The target is an acyl carrier protein from Streptomyces.

Target sequence: MDARFTALLRPFLKHTGPDDLTLTPDTDLRALGVDSMQAIELLFAVEDTYGITLPDEELNDTTFATAGSLWRVIAAQLPEEAGERTDDGPVPAPGTGADGRATA

Starting antibody Fv, numbered sequentially along each chain: VH: EVQLVESGAEVKKPGSSVKVSCKASGGSISEYYLSWVRQAPGQGLEWMGRIHTLFGTIRYAQKFQGRVTITADESTSTAYMELSSLRSEDTAVYYCARGEDPGAPISFAYWGQGTTVTVSS VL: QSALTQPASVSGSLGQSVTISCTGTSSAFGGYYPVSWYQQHPGKAPNLMIYDTTRASGVSNRFSGSKSGNTASLTISGLQAEDEADYYCSSRKNPTELVFGGGTKLTVL

The predicted pose of the binder on its target:
């Protein structure tokens, strides 16, 4: 799981403060307060952050069970350079694609 | 209890820019989505864009892309919206709005009082 | 791009119920696109009434939200004079943009 995903996930985990929790792929999202409504909000934050749309068939209880299960679905929607011969080229870079151009 | 306090009314000439501020009382803004929404006289609400500093995202409605800049200053808990190349059609009330939950991008539980910007030729 | 369509106006008598519709594109209203409803009185900022189908804190149970297919509905029962206002729906247009409906003016007769 990359650091950007863990930073995104922390605010949704109401059981502990964002800085106190060590996240692993096995982290149980429901046990840490991600109910159905929180899962919808988390979904939108993920899609906004990465500029992706998760397939409807991936929007289920299994996907939102753990941090790892959610990350695997996200990662599958991101462009990949290794082992995949795609001509669709550049990864949407949500952090840079946000274009925080603060020019007057 | 969160309050969003916006800067005062502005009168601008066509072709100039305006920068509206939105200060969150009693809290940080970096952990929340903060949106800007405008309303021209007698018209509906129009979403302009949003920022989430912790997630590192800034998004603009396509209509305003290239003219709007949204920034935030975490040290003062203040967000800013700057609209450039003003025209008479930009005469509106400009609202800042925030979600109730830190990660919620899509509901606006808290609204500023609105900033009237008048563009007169 | 997707748009949210609302009737321009609706009316009802004191004590009656009214329903305001908000219709989007079918894929925009899949099972994961919540619709929010806002009430706005003249000269005031909008006030969140419904997030998806849940009432915002402090909102009267006379207000209820529902969604079926690509249409969301706001129902106001037991109409009171203070319910006279403009009502807006909002939802996602695409992964990064939000959109508001055109607004509905409610007149209480």
């Amino acid at each position: 799981m990359d650091a950007r995903f863990t930073a995104l996930l922390r605010p949704f985990l109401k059981h502990t403060g964002p800085d106190d929790l060590t996240l692993t792929p096995d982290t149980d999202l429901r046990a840490l307060g991600v109910d159905s409504m929180q899962a919808i909000e988390l979904l939108f934050a993920v899609e906004d952050t990465y500029g992706i749309t998760l397939p409807d068939e991936e929007l289920n209880d299994t996907t939102f069970a753990t941090a790892g299960s959610l990350w695997r679905v996200i990662a599958a929607q991101l462009p990949e350079e290794a082992g995949e011969r795609t001509d669709d080229g550049p990864v949407p870079a949500p952090g840079t694609g946000a274009d925080g151009r603060a020019t007057a | 209890e969160v309050q969003l306090v916006e800067s005062g009314a502005e009168v601008k000439k066509p072709g100039s820019s305006v920068k509206v501020s939105c200060k969150a009382s009693g809290g940080s803004i970096s952990e929340y989505y903060l949106s800007w929404v405008r309303q021209a006289p007698g018209q509906g609400l129009e979403w302009m864009g949003r920022i989430h500093t912790l997630f590192g995202t800034i998004r603009y409605a396509q209509k305003f892309q290239g003219r709007v800049t949204i920034t935030a200053d975490e040290s003062t808990s203040t967000a800013y919206m700057e609209l450039s190349s003003l025209r008479s059609e930009d005469t509106a009330v400009y609202y800042c709005a925030r979600g109730e939950d830190p990660g919620a991008p899509i509901s606006f539980a808290y609204w500023g009082q609105g900033t009237t910007v008048t563009v007169s030729s | 791009q997707s748009a949210l369509t609302q009737p321009a106006s609706v009316s009802g008598s004191l004590g009656q119920s009214v329903t305001i519709s908000c219709t989007g594109t079918s894929s925009a209203f899949g099972g994961y696109y919540p619709v929010s409803w806002y009430q706005q009185h003249p000269g005031k900022a909008p006030n969140l009434m419904i997030y998806d189908t849940t009432r915002a804190s402090g909102v009267s149970n006379r207000f209820s939200g529902s969604k079926s297919g690509n249409t969301a509905s706001l129902t106001i029962s037991g109409l009171q004079a203070e319910d006279e206002a403009d009502y807006y729906c909002s939802s996602r247009k695409n992964p990064t943009e939000l959109v508001f409906g055109g607004g509905t003016k409610l007149t209480v007769l």

All structures and binding effects here are computed rather than measured, and they may be mistaken.

## Round 1

The edits are heavy-chain F55→L / light-chain G31→R. The phenylalanine, in CDR-H2, rests against target L8 and P11, while the CDR-L1 glycine has no lasting contact.

Computed binding goes up, and this becomes the working design. In a shifted pose, heavy-chain L55 lies against target A7 and L8 and makes a backbone hydrogen bond to R4. Heavy-chain P102 takes over target P11, heavy-chain Y33 loses its hold on target D48, and light-chain R31 only grazes the surface. The smaller leucine may fit this helix better, though neither edit is tested alone.

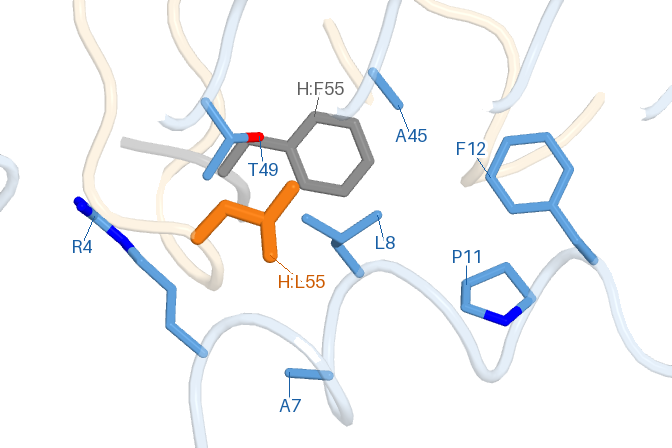
Heavy-chain F55→L, with the old side chain gray, the new one orange, and target residues including R4, A7, L8 and P11 blue. These views use one predicted model apiece and draw its polar contacts as dashes; the description keeps to bonds found in a majority of the models.

## Round 2

Next comes heavy-chain I58→T / G103→F. I58 brushes target D88, and G103, in CDR-H3, lightly meets target P11, F12, E41 and A45.

The variant is a far poorer predicted binder and is dropped. It has no reliable pose to inspect. One possibility is that the loop needs glycine's small size or backbone freedom.

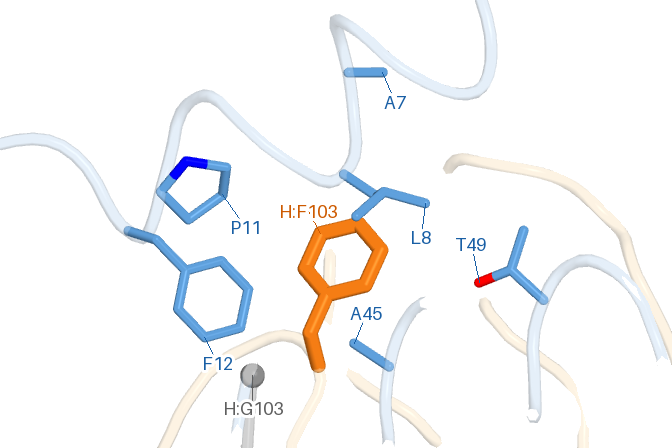
Heavy-chain G103→F near target L8, P11, F12 and A45.

## Round 3

This round combines heavy-chain E31→D / A104→S with light-chain D52→G. Only the light-chain aspartate, in CDR-L2, has a steady contact, against target M37.

The result is a better predicted binder, and all three edits are kept. The pose moves, but none of the new residues holds on to the target, so the contacts leave the gain unexplained. Removing a carboxylate from beside a methionine, on an acidic target, could plausibly help.

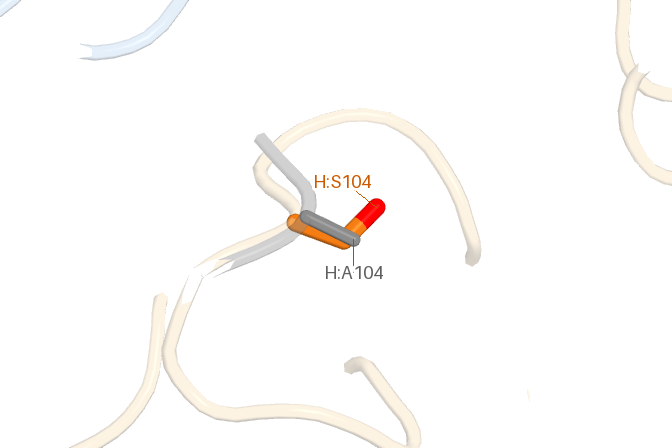
Heavy-chain A104→S, with no target residue close enough to draw.

## Round 4

Two CDR-H2 neighbours change in heavy-chain G56→D / T57→V. The glycine just reaches target R4, and the threonine sits against target T49.

Computed binding goes down, so the working design stands. Heavy-chain D56 makes a backbone hydrogen bond to target R4, and the valine keeps the threonine's contact. As the pose shifts, heavy-chain R59 gains a hydrogen bond to the backbone of target T49 but stops packing against D48, and heavy-chain I106 leaves target F44. That lost packing may outweigh the new bonds.

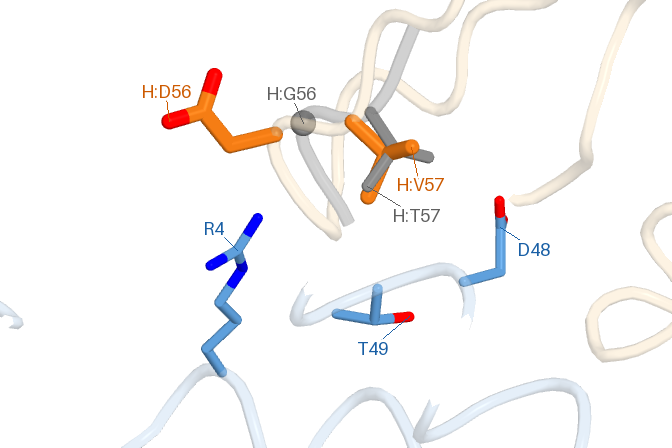
Heavy-chain G56→D / T57→V with target R4, D48 and T49.

## Round 5

Heavy-chain T57→I / G103→F replaces the threonine lying on target T49 and the glycine skimming target P11, F12 and A45.

Computed binding falls sharply, and neither edit stays. The complex cannot be modelled with confidence. Sharing the phenylalanine with round 2 makes it the suspect, although the isoleucine could also contribute.

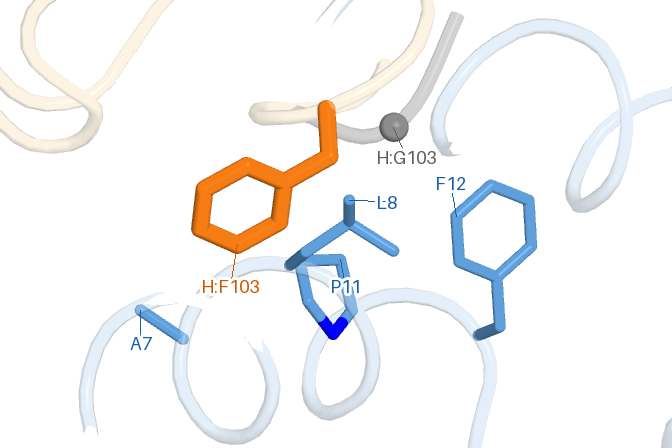
Heavy-chain G103→F laid onto the earlier design's pose, beside target A7, L8, P11 and F12.

## Round 6

The pair here is heavy-chain L55→I / T57→R. The leucine contacts target R4, A7 and L8, and the threonine contacts target T49.

This gives a much poorer predicted binder, with no trustworthy pose, and it is set aside. Isoleucine branches closer to the backbone than leucine, and arginine is long and charged, so either might unseat CDR-H2.

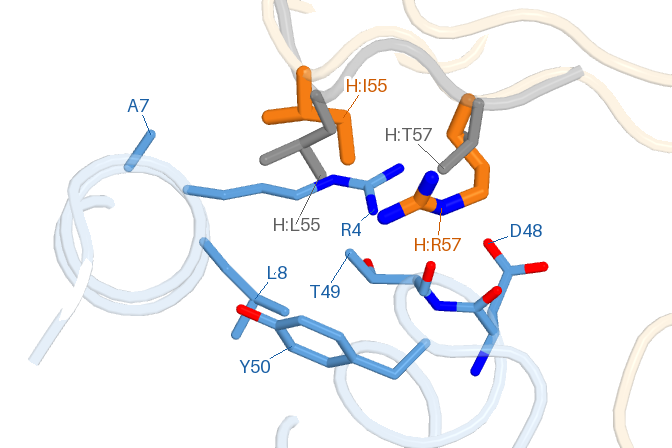
Heavy-chain L55→I / T57→R laid onto the earlier design's pose, near target R4, A7, L8, D48 and T49.

## Round 7

The edits are heavy-chain Y33→D / L55→G with light-chain R31→S. The tyrosine grazes target A45, D48 and T49, the leucine covers target A7 and L8, and the arginine by now forms a salt bridge with target D56.

Computed binding drops steeply, leaving the working design unchanged. No dependable pose emerges, but each edit has a plausible cost: an acid placed near target D48, a hydrophobic side chain removed, and a charge pair broken.

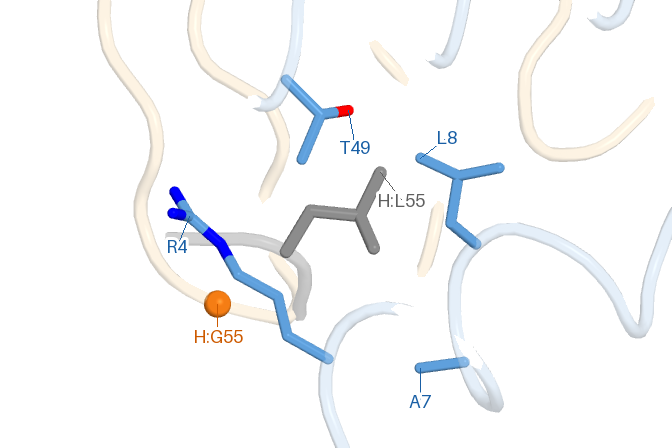
Heavy-chain L55→G laid onto the earlier design's pose, with target R4, A7, L8 and T49.

## Round 8

Two prolines are replaced in heavy-chain P105→L / light-chain P34→I. The first, in CDR-H3, rests on target F44, and the second, in CDR-L1, scarcely reaches target I40.

Computed binding rises, and both edits join the working design. With the pose adjusted, heavy-chain L105 contacts target F44 and D48, while light-chain I34 nestles among target M37, I40, E41 and F44. The larger aliphatic side chains probably cover this largely hydrophobic helix face more fully, though their shares of the gain cannot be separated.

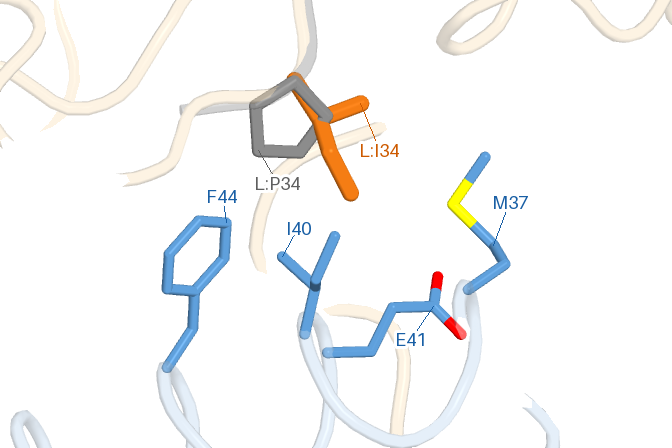
Light-chain P34→I with target M37, I40, E41 and F44, the old binder laid onto the new pose.

## Round 9

Heavy-chain G103→F / S107→G comes with light-chain A28→D. Heavy-chain G103 lightly touches target P11 and F12, and the other two have no stable contact.

The variant is a poorer predicted binder and is not kept. The new ring lies against target L8, F12 and E41, and heavy-chain Y33 regains target D48. However, heavy-chain I106 loses target F44, and heavy-chain D101 approaches target E41. Lost packing and repulsion between these acids may cost more than the ring supplies.

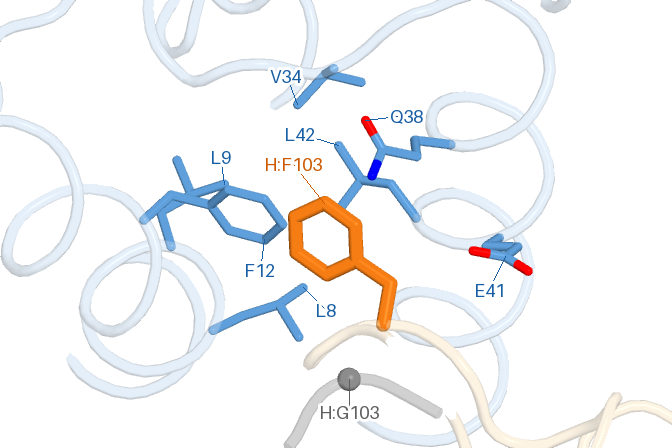
Heavy-chain G103→F among target residues including L8, F12, Q38 and E41.

## Round 10

Heavy-chain G103→F / S107→G is now tried without the light-chain edit. Again the glycine starts at the edge of target P11 and F12, and the serine has no steady partner.

Computed binding goes down a long way, and the pair is discarded. The ring meets target L8, P11 and F12 in a shifted pose. Heavy-chain Y33 and T57 gain hydrogen bonds to target D48, but heavy-chain L55 loses target A7, and light-chain Y32 and I34 lose target L59 and M37 respectively. Accommodating the ring seems to loosen both chains. Light-chain A28→D apparently softens the loss in round 9, though no direct contact explains how.

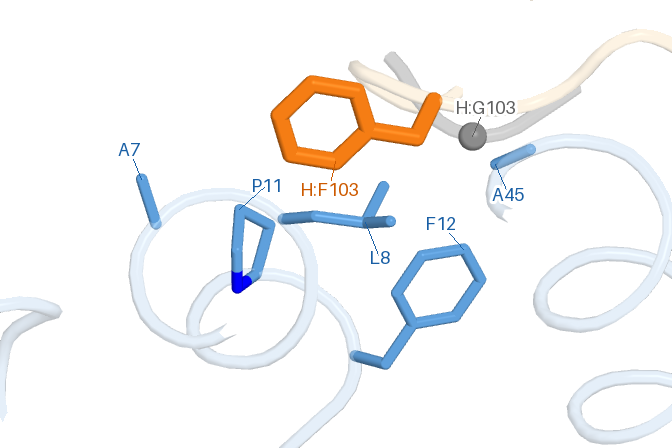
Heavy-chain G103→F beside target A7, L8, P11, F12 and A45.

## Round 11

Heavy-chain L55→Y / P102→R alters the leucine at target R4, A7 and L8 and the proline on target P11.

This makes a poorer predicted binder, so the working design holds. The pose moves, and the tyrosine lies against target L8 and hydrogen-bonds to its backbone, but lacks the R4 and A7 contacts. The arginine retains target P11, and light-chain Y32 gains a hydrogen bond to the backbone of target L59. Together with round 1, this suggests that an aromatic ring suits heavy-chain position 55 less well than leucine.

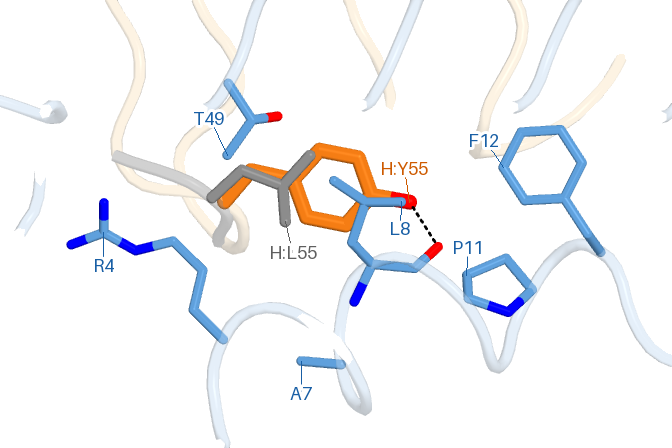
Heavy-chain L55→Y near target R4, A7, L8 and P11.

## Round 12

The edits are heavy-chain T57→V / light-chain F29→V. The threonine leans on target T49, while the CDR-L1 phenylalanine makes no sustained contact.

Computed binding is essentially unchanged, and the edits are not adopted. Heavy-chain V57, similar in shape to threonine, still meets target T49, so the hydroxyl seems dispensable here. Light-chain Y32 adds contacts with target L43 and F44 without evident benefit.

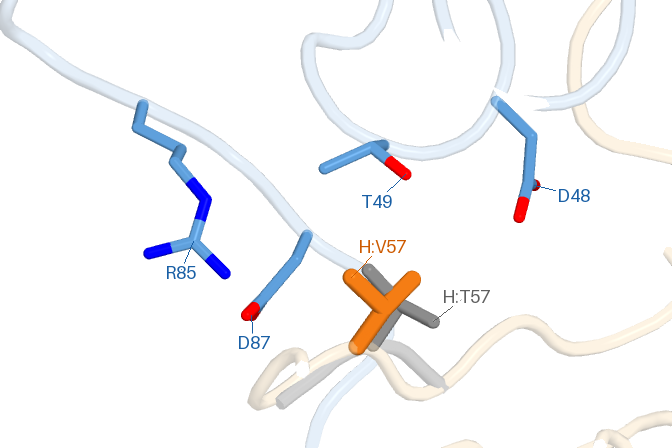
Heavy-chain T57→V with target D48, T49, R85 and D87.

## Round 13

Heavy-chain G56→D is combined with light-chain A28→D / Y33→M. The glycine skims target R4 and D87, the tyrosine brushes target F44, and the alanine has no regular partner.

Predicted binding stays about level, and the working design is retained. Heavy-chain D56 makes backbone hydrogen bonds to target R4 and R85, plus a salt bridge with R85. Light-chain M33 has no steady contact, while light-chain Y32 picks up target F44. The new polar contacts may only repay the cost of taking those groups out of water.

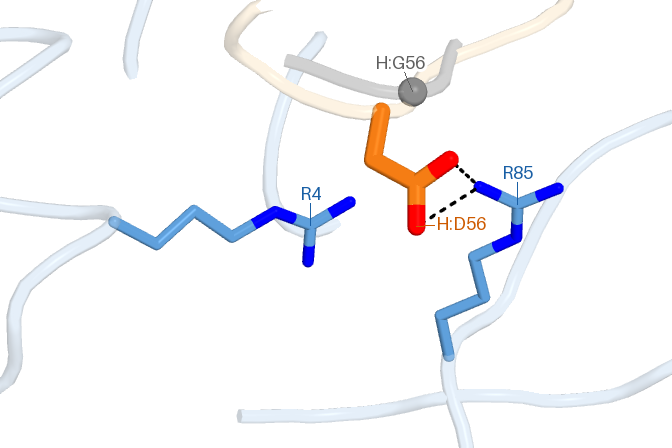
Heavy-chain G56→D with target R4 and R85.

## Round 14

In heavy-chain T57→V / G103→F, the outgoing threonine rests on target T49 and the glycine just meets target P11 and F12.

Computed binding declines, and the variant is dropped. The valine keeps target T49 and the ring contacts target P11, F12 and E41. Heavy-chain Y33 gains target D48 and light-chain Y32 gains target L43, but light-chain I34 comes off target M37. Since the valine is tolerated in round 12, the phenylalanine is the likelier cause.

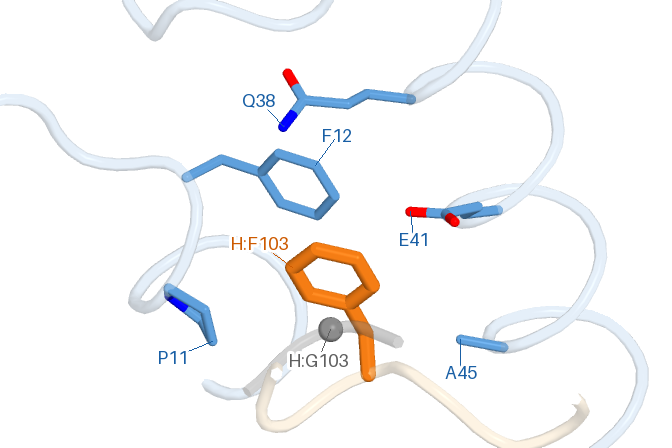
Heavy-chain G103→F near target P11, F12, Q38, E41 and A45.

## Round 15

Heavy-chain G56→D / light-chain F29→V changes the glycine bordering target R4 and D87, and a phenylalanine with no persistent contact.

The variant is about as good a predicted binder as the working design, which stays. Heavy-chain D56 again makes a backbone hydrogen bond to target R4, and light-chain Y32 reaches target L43 and F44. As before, these additions appear to be worth little.

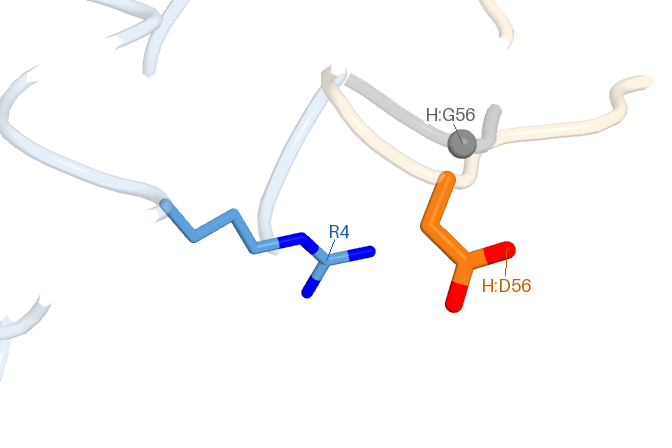
Heavy-chain G56→D beside target R4.

## Round 16

Heavy-chain G103→F / light-chain L98→T replaces the glycine grazing target P11 and F12, and a CDR-L3 leucine without a steady contact.

Computed binding goes down, and neither edit is kept. The ring lies on target P11, F12 and E41, and light-chain Y32 gains target F44, so the contacts do not account for the loss. Strain in CDR-H3 is possible, as is a structural cost of losing the leucine.

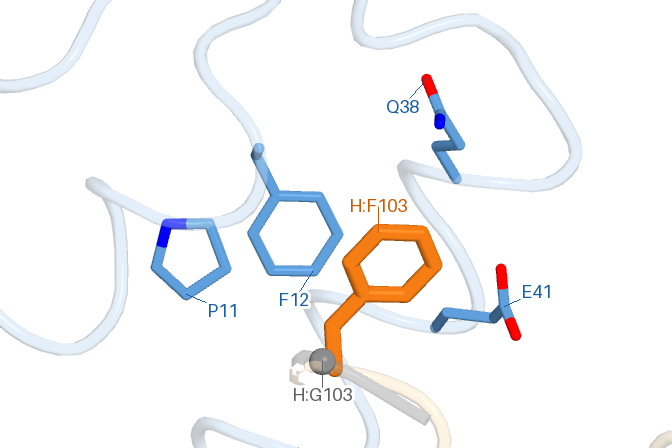
Heavy-chain G103→F with target P11, F12, Q38 and E41.

## The resulting design

The best design is the one from round 8, a far better predicted binder than the start, with a confidently modelled interface. It carries heavy-chain E31→D / F55→L / A104→S / P105→L and light-chain G31→R / P34→I / D52→G.

Its sequence: VH: EVQLVESGAEVKKPGSSVKVSCKASGGSISDYYLSWVRQAPGQGLEWMGRIHTLLGTIRYAQKFQGRVTITADESTSTAYMELSSLRSEDTAVYYCARGEDPGSLISFAYWGQGTTVTVSS VL: QSALTQPASVSGSLGQSVTISCTGTSSAFGRYYIVSWYQQHPGKAPNLMIYGTTRASGVSNRFSGSKSGNTASLTISGLQAEDEADYYCSSRKNPTELVFGGGTKLTVL

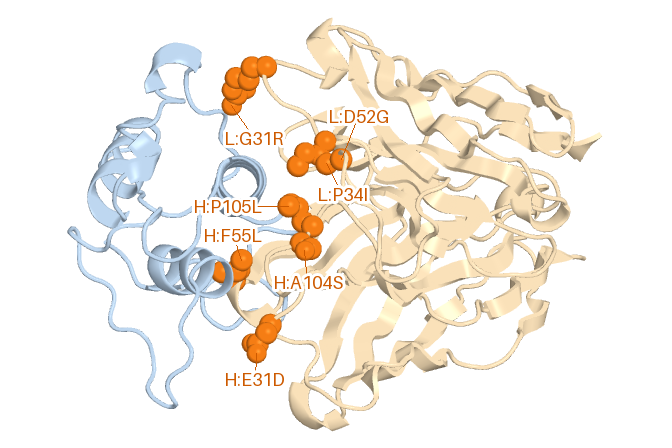
The whole final complex, with the target pale blue, the binder pale orange, and side chains that differ from the start as orange spheres.

## What the target wants

The predictions favor hydrophobic cover around target F44, supplied by aliphatic side chains at heavy-chain L105 and I106 and light-chain I34. That last residue also reaches target M37 and I40, while light-chain Y32 covers target I40 and L59.

The acids beside this patch take basic or hydrogen-bonding partners: heavy-chain R50 and R59 for target D48, light-chain R92 for target E47, and light-chain Y51 for target E41. These binder residues are never edited, so their importance is inferred from the modelled contacts.

At target A7 and L8, the predictions prefer leucine in heavy-chain position 55. Designs with phenylalanine, tyrosine, isoleucine or glycine there all fare worse, though always alongside other changes. Heavy-chain P102 covers target P11, and a compact residue at heavy-chain position 57 suits target T49.

The predictions argue against larger residues at heavy-chain position 57, and against pairing valine there with heavy-chain G56→D, although those two edits are tolerated separately in a later background. Most consistently, they favor keeping heavy-chain G103: every variant with phenylalanine there is a poorer predicted binder, even when the ring adds contacts.